# Reading a nanobody interface on an AsnC family regulator

The surface this nanobody covers has two parts: a helix displaying tyrosines and acidic side chains, and a neighbouring strand whose backbone is open to hydrogen bonding. It belongs to an AsnC family transcriptional regulator from Rhizobium. Every structure and binding effect described here is a computational prediction, with no measurement behind it.

Target: MKPIFVQLQCAPGRTYEVADAIYQTELVSELYSTSGEYDLLLKVYIKDEQDIGIFINDNIAKIPGIVRSLTTLTFQAF

Starting nanobody: DVQLVESGGGLVQPGGSLRLSCAASGDTSRIRNTGWYRQAPGKQRELVATITIDGTTLYADSVKGRFTISRDNAKNTVYLQMNSLRPEDTAVYYCNALPLGPDGRFKKYWGQGTLVTVSS

Structure prediction before any mutation:
Amino acid sequence: MKPIFVQLQCAPGRTYEVADAIYQTELVSELYSTSGEYDLLLKVYIKDEQDIGIFINDNIAKIPGIVRSLTTLTFQAF
Amino acid sequence: DVQLVESGGGLVQPGGSLRLSCAASGDTSRIRNTGWYRQAPGKQRELVATITIDGTTLYADSVKGRFTISRDNAKNTVYLQMNSLRPEDTAVYYCNALPLGPDGRFKKYWGQGTLVTVSS
Repeated sequence: MKPIFVQLQCAPGRTYEVADAIYQTELVSELYSTSGEYDLLLKVYIKDEQDIGIFINDNIAKIPGIVRSLTTLTFQAF
Repeated sequence: DVQLVESGGGLVQPGGSLRLSCAASGDTSRIRNTGWYRQAPGKQRELVATITIDGTTLYADSVKGRFTISRDNAKNTVYLQMNSLRPEDTAVYYCNALPLGPDGRFKKYWGQGTLVTVSS
């Protein structure tokens, strides 16, 4: 398994609603409130063979209140 | 840490009402969401209702118009008023809370559950 990081920008006033929905998936290992352009940072462990686009689309992108997302892939930890 | 204690479950006839309470203790000032979930035998746990610190509520379609979630901030308690109960509402009802830690990390806490049985 390797980690990916997903940043979510949420509609005004909906950040906590989105955070709870993310936790309901039971797929996120860490969830943070962040400053700047994005409101939430997710750390998610993905199996090496998992299609990341399908994973995001099925589990994250359908949650109401998300304005946009940015997925950061990882390669090798230093 | 946050501790959650549910109460108010029991046996009720169809069409009846119950009010569940979820009392929070510990580090409650950081809680951003509180919700009610239920799990019927052999089924996955499902969302019933949530309420944010801002007062925004969300309900599962199956309970809209029958259940009302509310919060008393002075008592650190969230309530679920359940009206027009049906046999399919029979489940263990769990409270949860989503505090935001000082490190910026959300953590999710669950109560022990309270059994609601709707049966004639």

Numbering runs sequentially along each chain and follows no antibody scheme. At the start, the binder's CDR1 meets target Y16 and D20 on the helix, while framework residues meet D20 and Q24. CDR3 spans the helix and the strand, target S29 to S33. Edits always refer to the binder, and each step is compared with the incumbent, the best design so far.

## 1. L98W/L100Y

L98W/L100Y lowers computed binding. In CDR3, L98 rests against target A19, D20 and Y23, and L100 against target S33. With both leucines replaced by aromatics, the variant has no reliable pose. The rings may be too bulky, though either could be responsible. The starting design remains the incumbent.

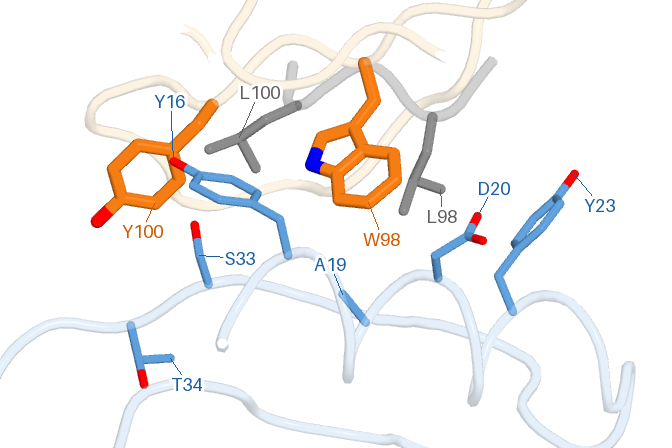
L98W/L100Y near target A19, D20, Y23 and S33, with old side chains in gray, new ones in orange and target residues in blue. These views use one predicted model apiece and draw its polar contacts as dashes; the text counts only contacts that most of the models share.

## 2. N33V/L58I

With N33V/L58I, computed binding goes up sharply. In CDR1, valine gives up the asparagine's hydrogen bond to the backbone of target Y16 but still lies against Y16 and D20. In CDR2, I58 touches target E17, where leucine had no steady contact. A closer nonpolar fit to the helix may outweigh the lost bond, although the two contributions cannot be separated. Both edits are carried forward.

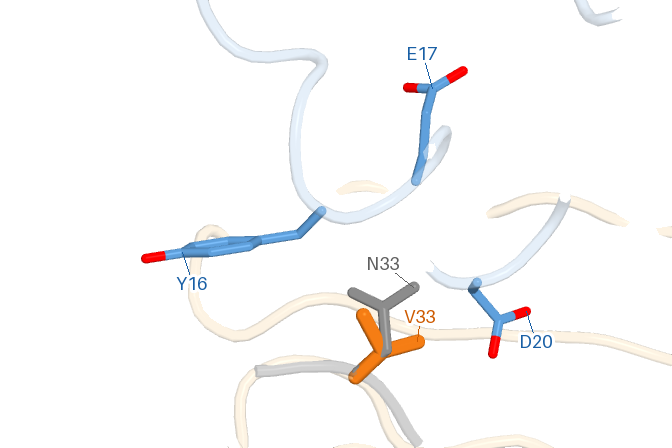
N33V beside target Y16, E17 and D20.

## 3. T56R/K107R

Computed binding rises with T56R/K107R. T56 in CDR2 only grazes target E17, whereas the longer, positive arginine forms a salt bridge with it, despite also approaching the like-charged target R14. Position 107 in CDR3 just brushes target Y23 before and after. The salt bridge is the likelier explanation, and the pair joins the incumbent.

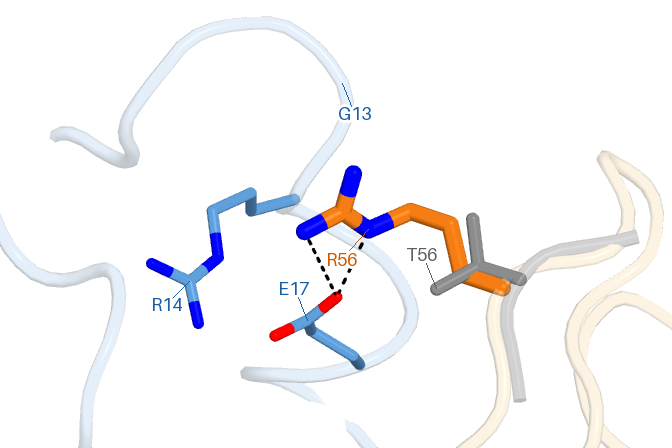
T56R with target G13, R14 and E17.

## 4. L100R/F106Y

L100R/F106Y sends computed binding down. F106 in CDR3 nestles among target Y16, A19, L31, Y32, S33 and L40, and its backbone hydrogen-bonds to Y23 and L31. Tyrosine keeps all of this, R100 still touches target S33, and binder T52 gains contact with target Y16. The contacts therefore do not explain the drop, though a hydroxyl in a largely nonpolar pocket could be costly. Neither edit is kept.

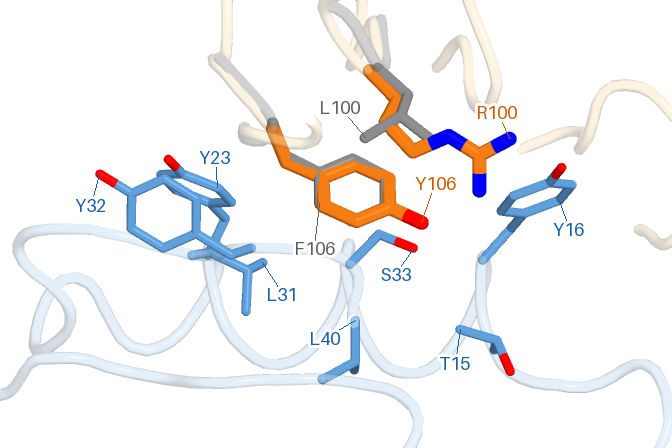
L100R/F106Y among target Y16, Y23, L31, Y32, S33 and L40.

## 5. L98G/R105L

After L98G/R105L, computed binding falls steeply. Glycine removes the side chain that covers target A19, D20 and Y23. Leucine replaces a CDR3 arginine lying along target E30 and Y32, taking a positive charge away from an acidic neighbour. No dependable pose emerges, perhaps because the loop loses support on both helix and strand. The incumbent stands.

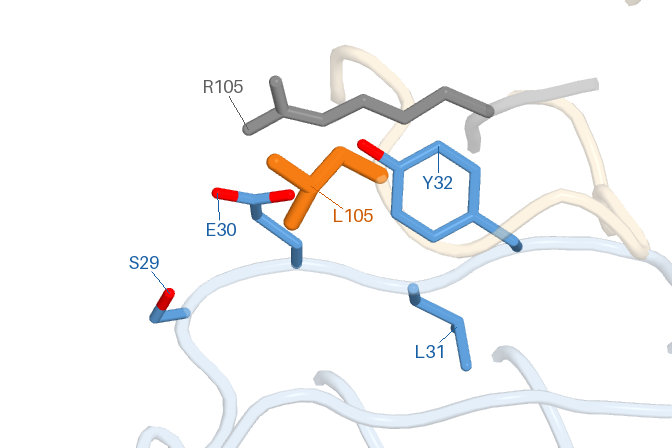
R105L near target S29 to Y32, with the variant overlaid on the incumbent's pose.

## 6. L100F/G104R

L100F/G104R brings a large drop in computed binding. Both original CDR3 residues meet target S33, L100 through its side chain and G104 through a backbone-to-backbone hydrogen bond. Glycine allows close approach and unusual backbone angles, which arginine may not reproduce. The variant cannot be placed with confidence and is discarded.

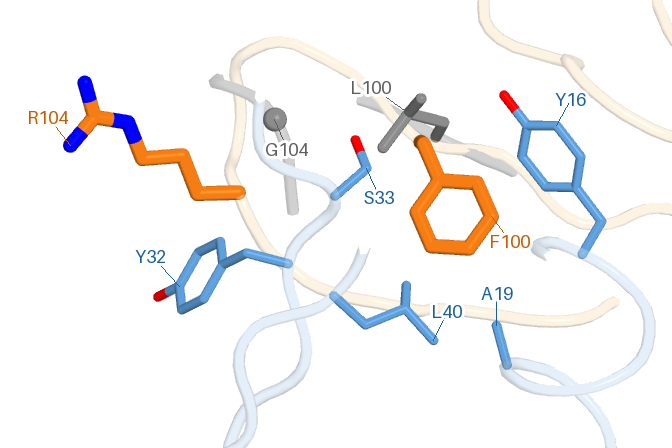
L100F/G104R with target Y16, A19, Y32, S33 and L40.

## 7. R56G/F106N

Computed binding goes far down with R56G/F106N. Glycine cannot make R56's salt bridge to target E17, and a small, polar asparagine is a poor chemical match for the pocket that F106 fills. Either loss could explain why the pose becomes uncertain. Both edits are dropped.

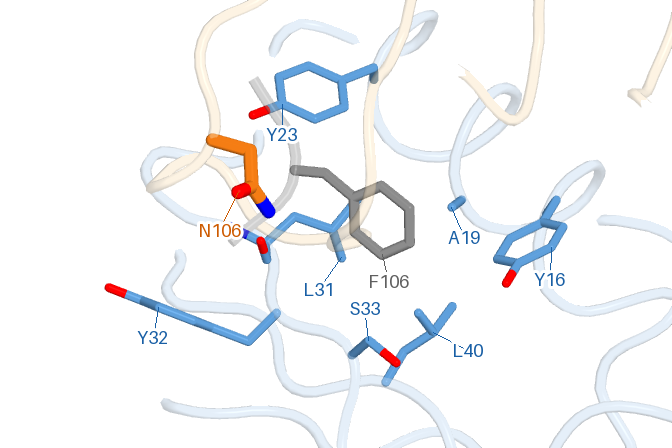
F106N near target Y16, A19, L31 and L40, with the variant overlaid on the incumbent's pose.

## 8. T34N/K108G

T34N/K108G raises computed binding. Position 34 in CDR1 has no steady target contact either way. In CDR3, K108's salt bridge to target D20 and its packing against Y23 give way to a hydrogen bond from the G108 backbone to Y23.

Other contacts shift too. Binder R56 gains a hydrogen bond to the backbone of target G13, and target Q24 gains one from binder N96 along with packing from W110. Binder Y37 loses a bond to Q24, and F106 loses its backbone bond to Y23. Removing the lysine may let the binder settle differently against the helix, enough to repay a salt bridge, but T34N could also contribute. This variant becomes the incumbent.

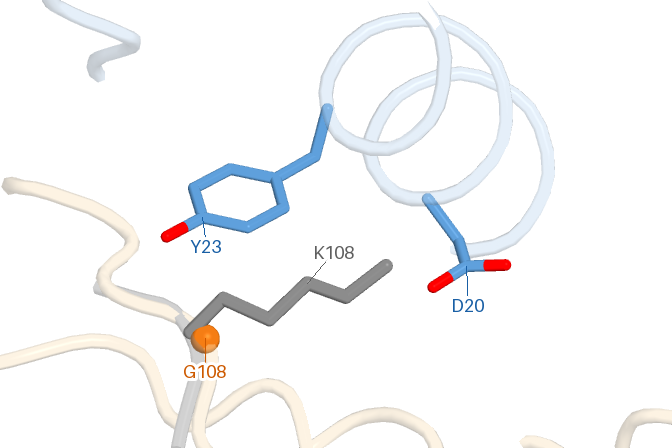
K108G beside target D20 and Y23.

## 9. G104L/F106I

Under G104L/F106I, computed binding drops heavily. The binder adopts a different pose, without G104's bond to target S33 or F106's pocket contacts. Instead L104 touches target F75, while I106 lies against target I52 and pairs its backbone with target T71. These new contacts seem a poor substitute for the old, and the incumbent is retained.

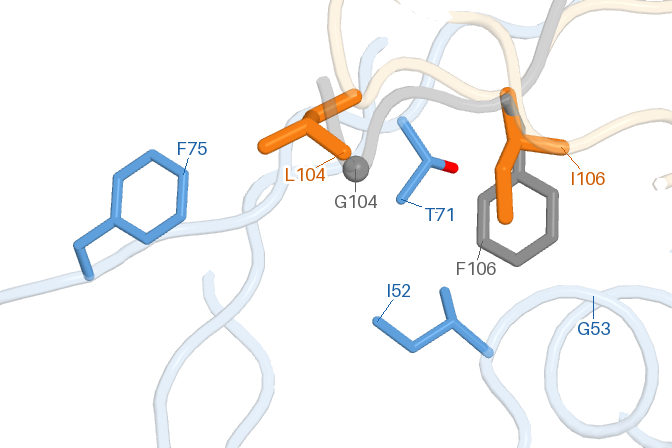
G104L/F106I near target I52, T71 and F75, with the incumbent overlaid on the variant's pose.

## 10. R32S/R105T

R32S/R105T cuts computed binding severely. R32 in CDR1 both lies against and hydrogen-bonds to target Y16. R105 bonds to the backbone of target S29 and runs along E30 and Y32. Serine and threonine are polar but probably too short for these jobs, and no trustworthy pose is found. Both arginines stay.

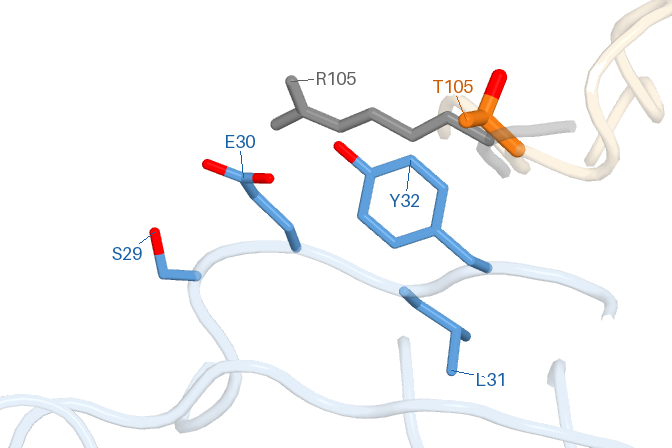
R105T near target S29 to Y32, with the variant overlaid on the incumbent's pose.

## 11. G104E/G108L

With G104E/G108L, computed binding declines sharply. The two glycines' backbone bonds, to target S33 and Y23, vanish as the binder moves to another pose. There E104 only skims target T71, L73 and F75, while L108 touches target A61 and S69 and pairs backbones with S69. The original fit may lack room for one or both side chains. The glycines are retained.

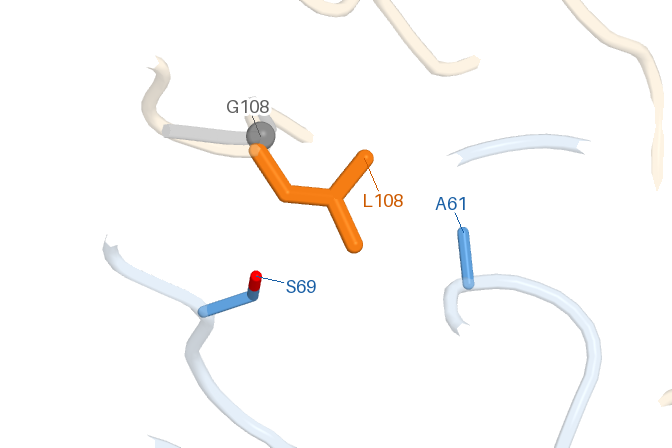
G108L near target A61 and S69, with the incumbent overlaid on the variant's pose.

## 12. N96H/F106V

Computed binding falls a long way with N96H/F106V. N96 in CDR3 hydrogen-bonds to target Q24, but histidine finds no steady partner. The pose changes, and V106 meets target I52 and the backbone of T71, as isoleucine did in step 9. The repetition suggests that these branched side chains cannot hold the pocket as the flat ring does. The incumbent is unchanged.

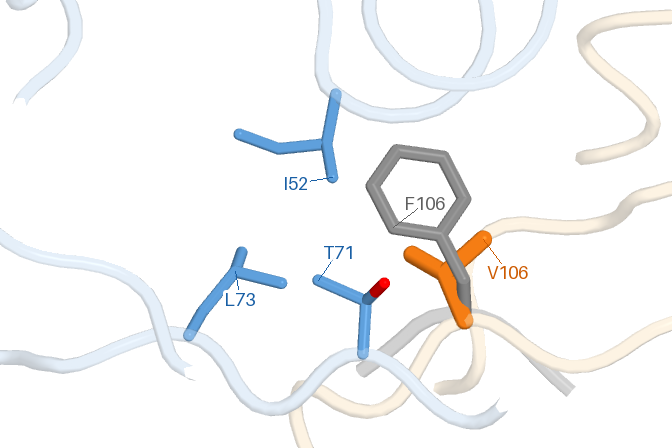
F106V near target I52, T71 and L73, with the incumbent overlaid on the variant's pose.

## 13. R56S/G108S

R56S/G108S drives computed binding far down. Serine lacks the length and charge with which R56 reaches target E17 and the backbone of G13. At 108, even a small side chain might disturb the backbone bond to target Y23. With no reliable pose to separate these possibilities, the cause stays open. Neither edit is adopted.

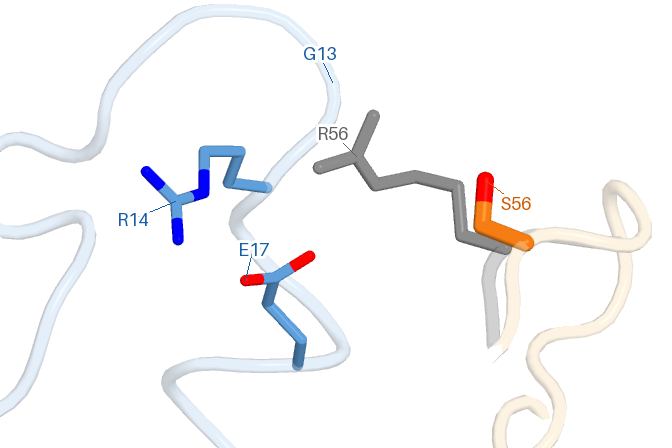
R56S near target G13, R14 and E17, with the variant overlaid on the incumbent's pose.

## 14. V33S/R107E

A steep fall in computed binding follows V33S/R107E. S33 on the binder keeps valine's contact with target D20 but loses Y16, while E107 skims target Y23 as arginine did. Three hydrogen bonds also disappear: binder R32 to target Y16, N96 to Q24, and R105 to the S29 backbone. Thinner packing, or negative charge facing an already acidic surface, may loosen the whole interface. The variant is set aside.

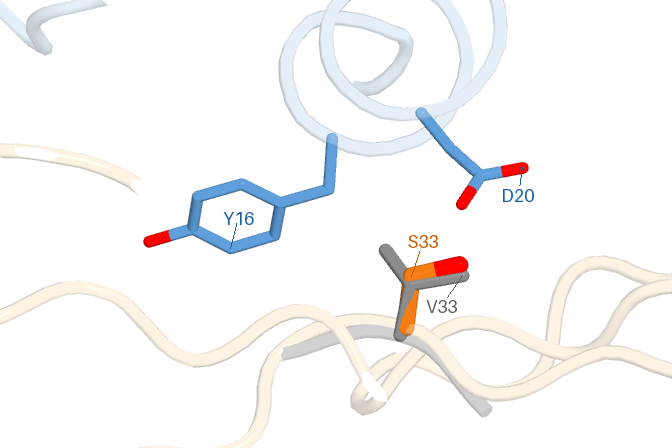
V33S beside target Y16 and D20.

## 15. T52R/G104H

T52R/G104H takes computed binding down by a wide margin. T52 in CDR2 lies against target E17, so arginine has an opposite charge nearby, but it may crowd a residue already paired with R56. Histidine adds bulk where G104 bonds to target S33. The pose is uncertain, as in step 6, which also replaced this glycine. The incumbent holds.

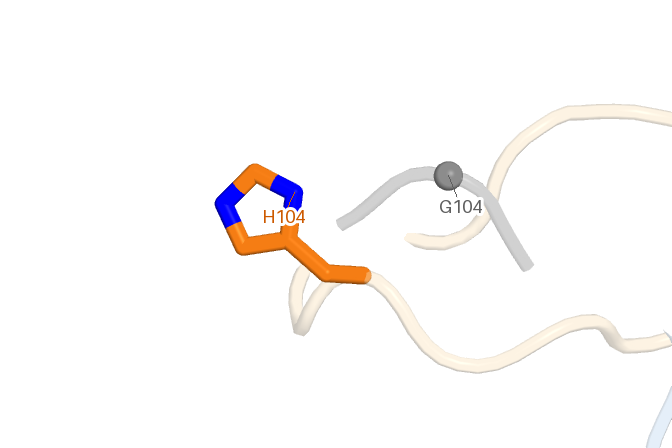
G104H, with the variant overlaid on the incumbent's pose and no target residue close enough to draw.

## 16. I58V/R105H

On making I58V/R105H, computed binding goes down markedly. Valine trims one carbon from the side chain touching target E17. Histidine, shorter than arginine and mostly neutral, seems unlikely to reproduce its contacts with target S29, E30 and Y32. The variant has no convincing pose and is not kept.

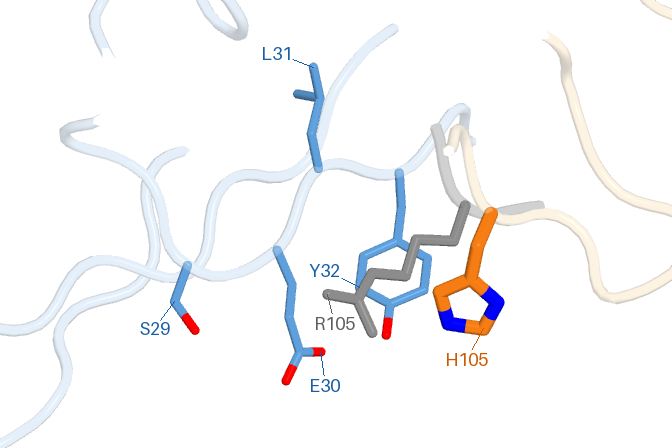
R105H near target S29 to Y32, with the variant overlaid on the incumbent's pose.

## 17. R32F/F106V

Computed binding drops greatly with R32F/F106V. Phenylalanine could in principle stack on target Y16, but cannot donate R32's hydrogen bond. Valine again removes the ring from the pocket between helix and strand, so this step says little about R32F alone. No pose is dependable, and the incumbent remains.

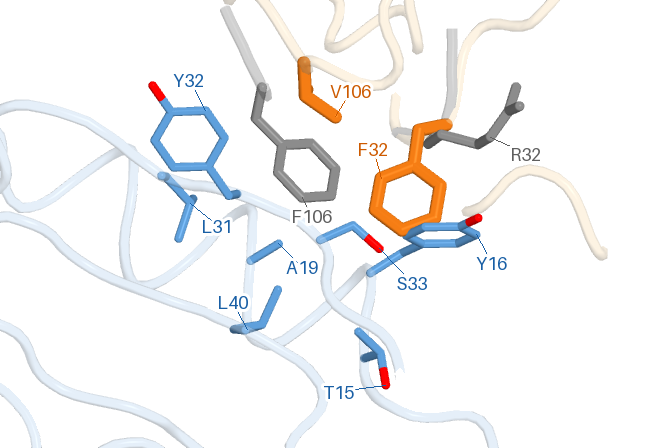
R32F/F106V near target Y16, A19, L31 and L40, with the variant overlaid on the incumbent's pose.

## 18. V33L/G108L

V33L/G108L lowers computed binding drastically. Leucine is longer than the valine fitted against target Y16 and D20, and much larger than the glycine bonded to Y23. Crowding at either site could explain the absence of a reliable pose. Neither edit is carried forward.

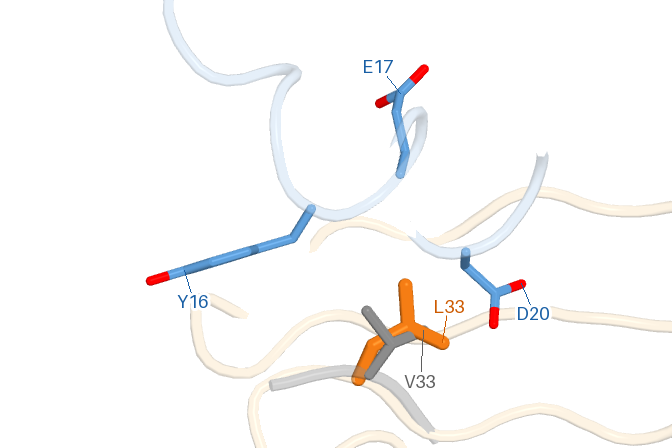
V33L near target Y16, E17 and D20, with the variant overlaid on the incumbent's pose.

## The resulting design and what the target asks for

The best design is the incumbent from step 8, carrying N33V/T34N/T56R/L58I/K107R/K108G. Its computed binding is far above the start, and its interface is predicted with confidence.

Final nanobody: DVQLVESGGGLVQPGGSLRLSCAASGDTSRIRVNGWYRQAPGKQRELVATITIDGRTIYADSVKGRFTISRDNAKNTVYLQMNSLRPEDTAVYYCNALPLGPDGRFRGYWGQGTLVTVSS

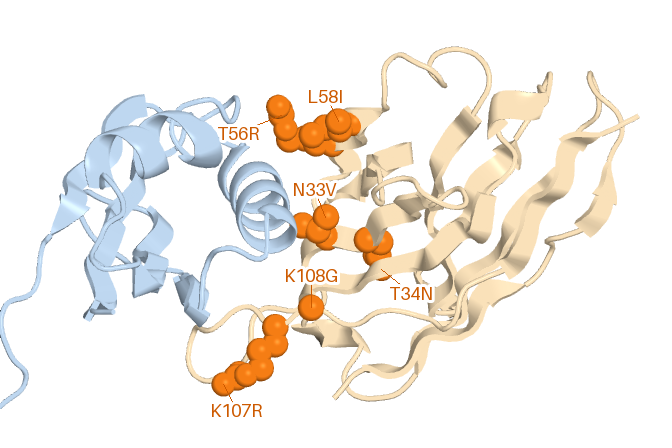
The whole final complex, with the target in pale blue, the binder in pale orange and side chains that differ from the start as orange spheres.

Because every step changes two residues, preferences at single positions are inferences. Along the strand, the predictions favor keeping CDR3 as it began: F106 filling the pocket and pairing backbones with target L31, G104 bonding to target S33, L100 beside it, and R105 lying along target E30 and Y32.

On the helix, they favor compact nonpolar side chains at binder V33, I58 and L98, with long, positive ones at R32 for target Y16 and R56 for target E17. Glycine at 108 offers its backbone to target Y23, while the polar groups of binder Y37, N96 and R45 meet target D20, Q24 and E26 respectively.

The predictions argue against replacing F106, even with tyrosine, adding side chains at 104 or 108, shortening the arginines at 32, 56 and 105, or putting aromatics at 98 and 100. Nor do they favor keeping every polar bond at any cost, since this design gives up the starting bonds of N33 and K108 in exchange for what appears to be a better overall fit.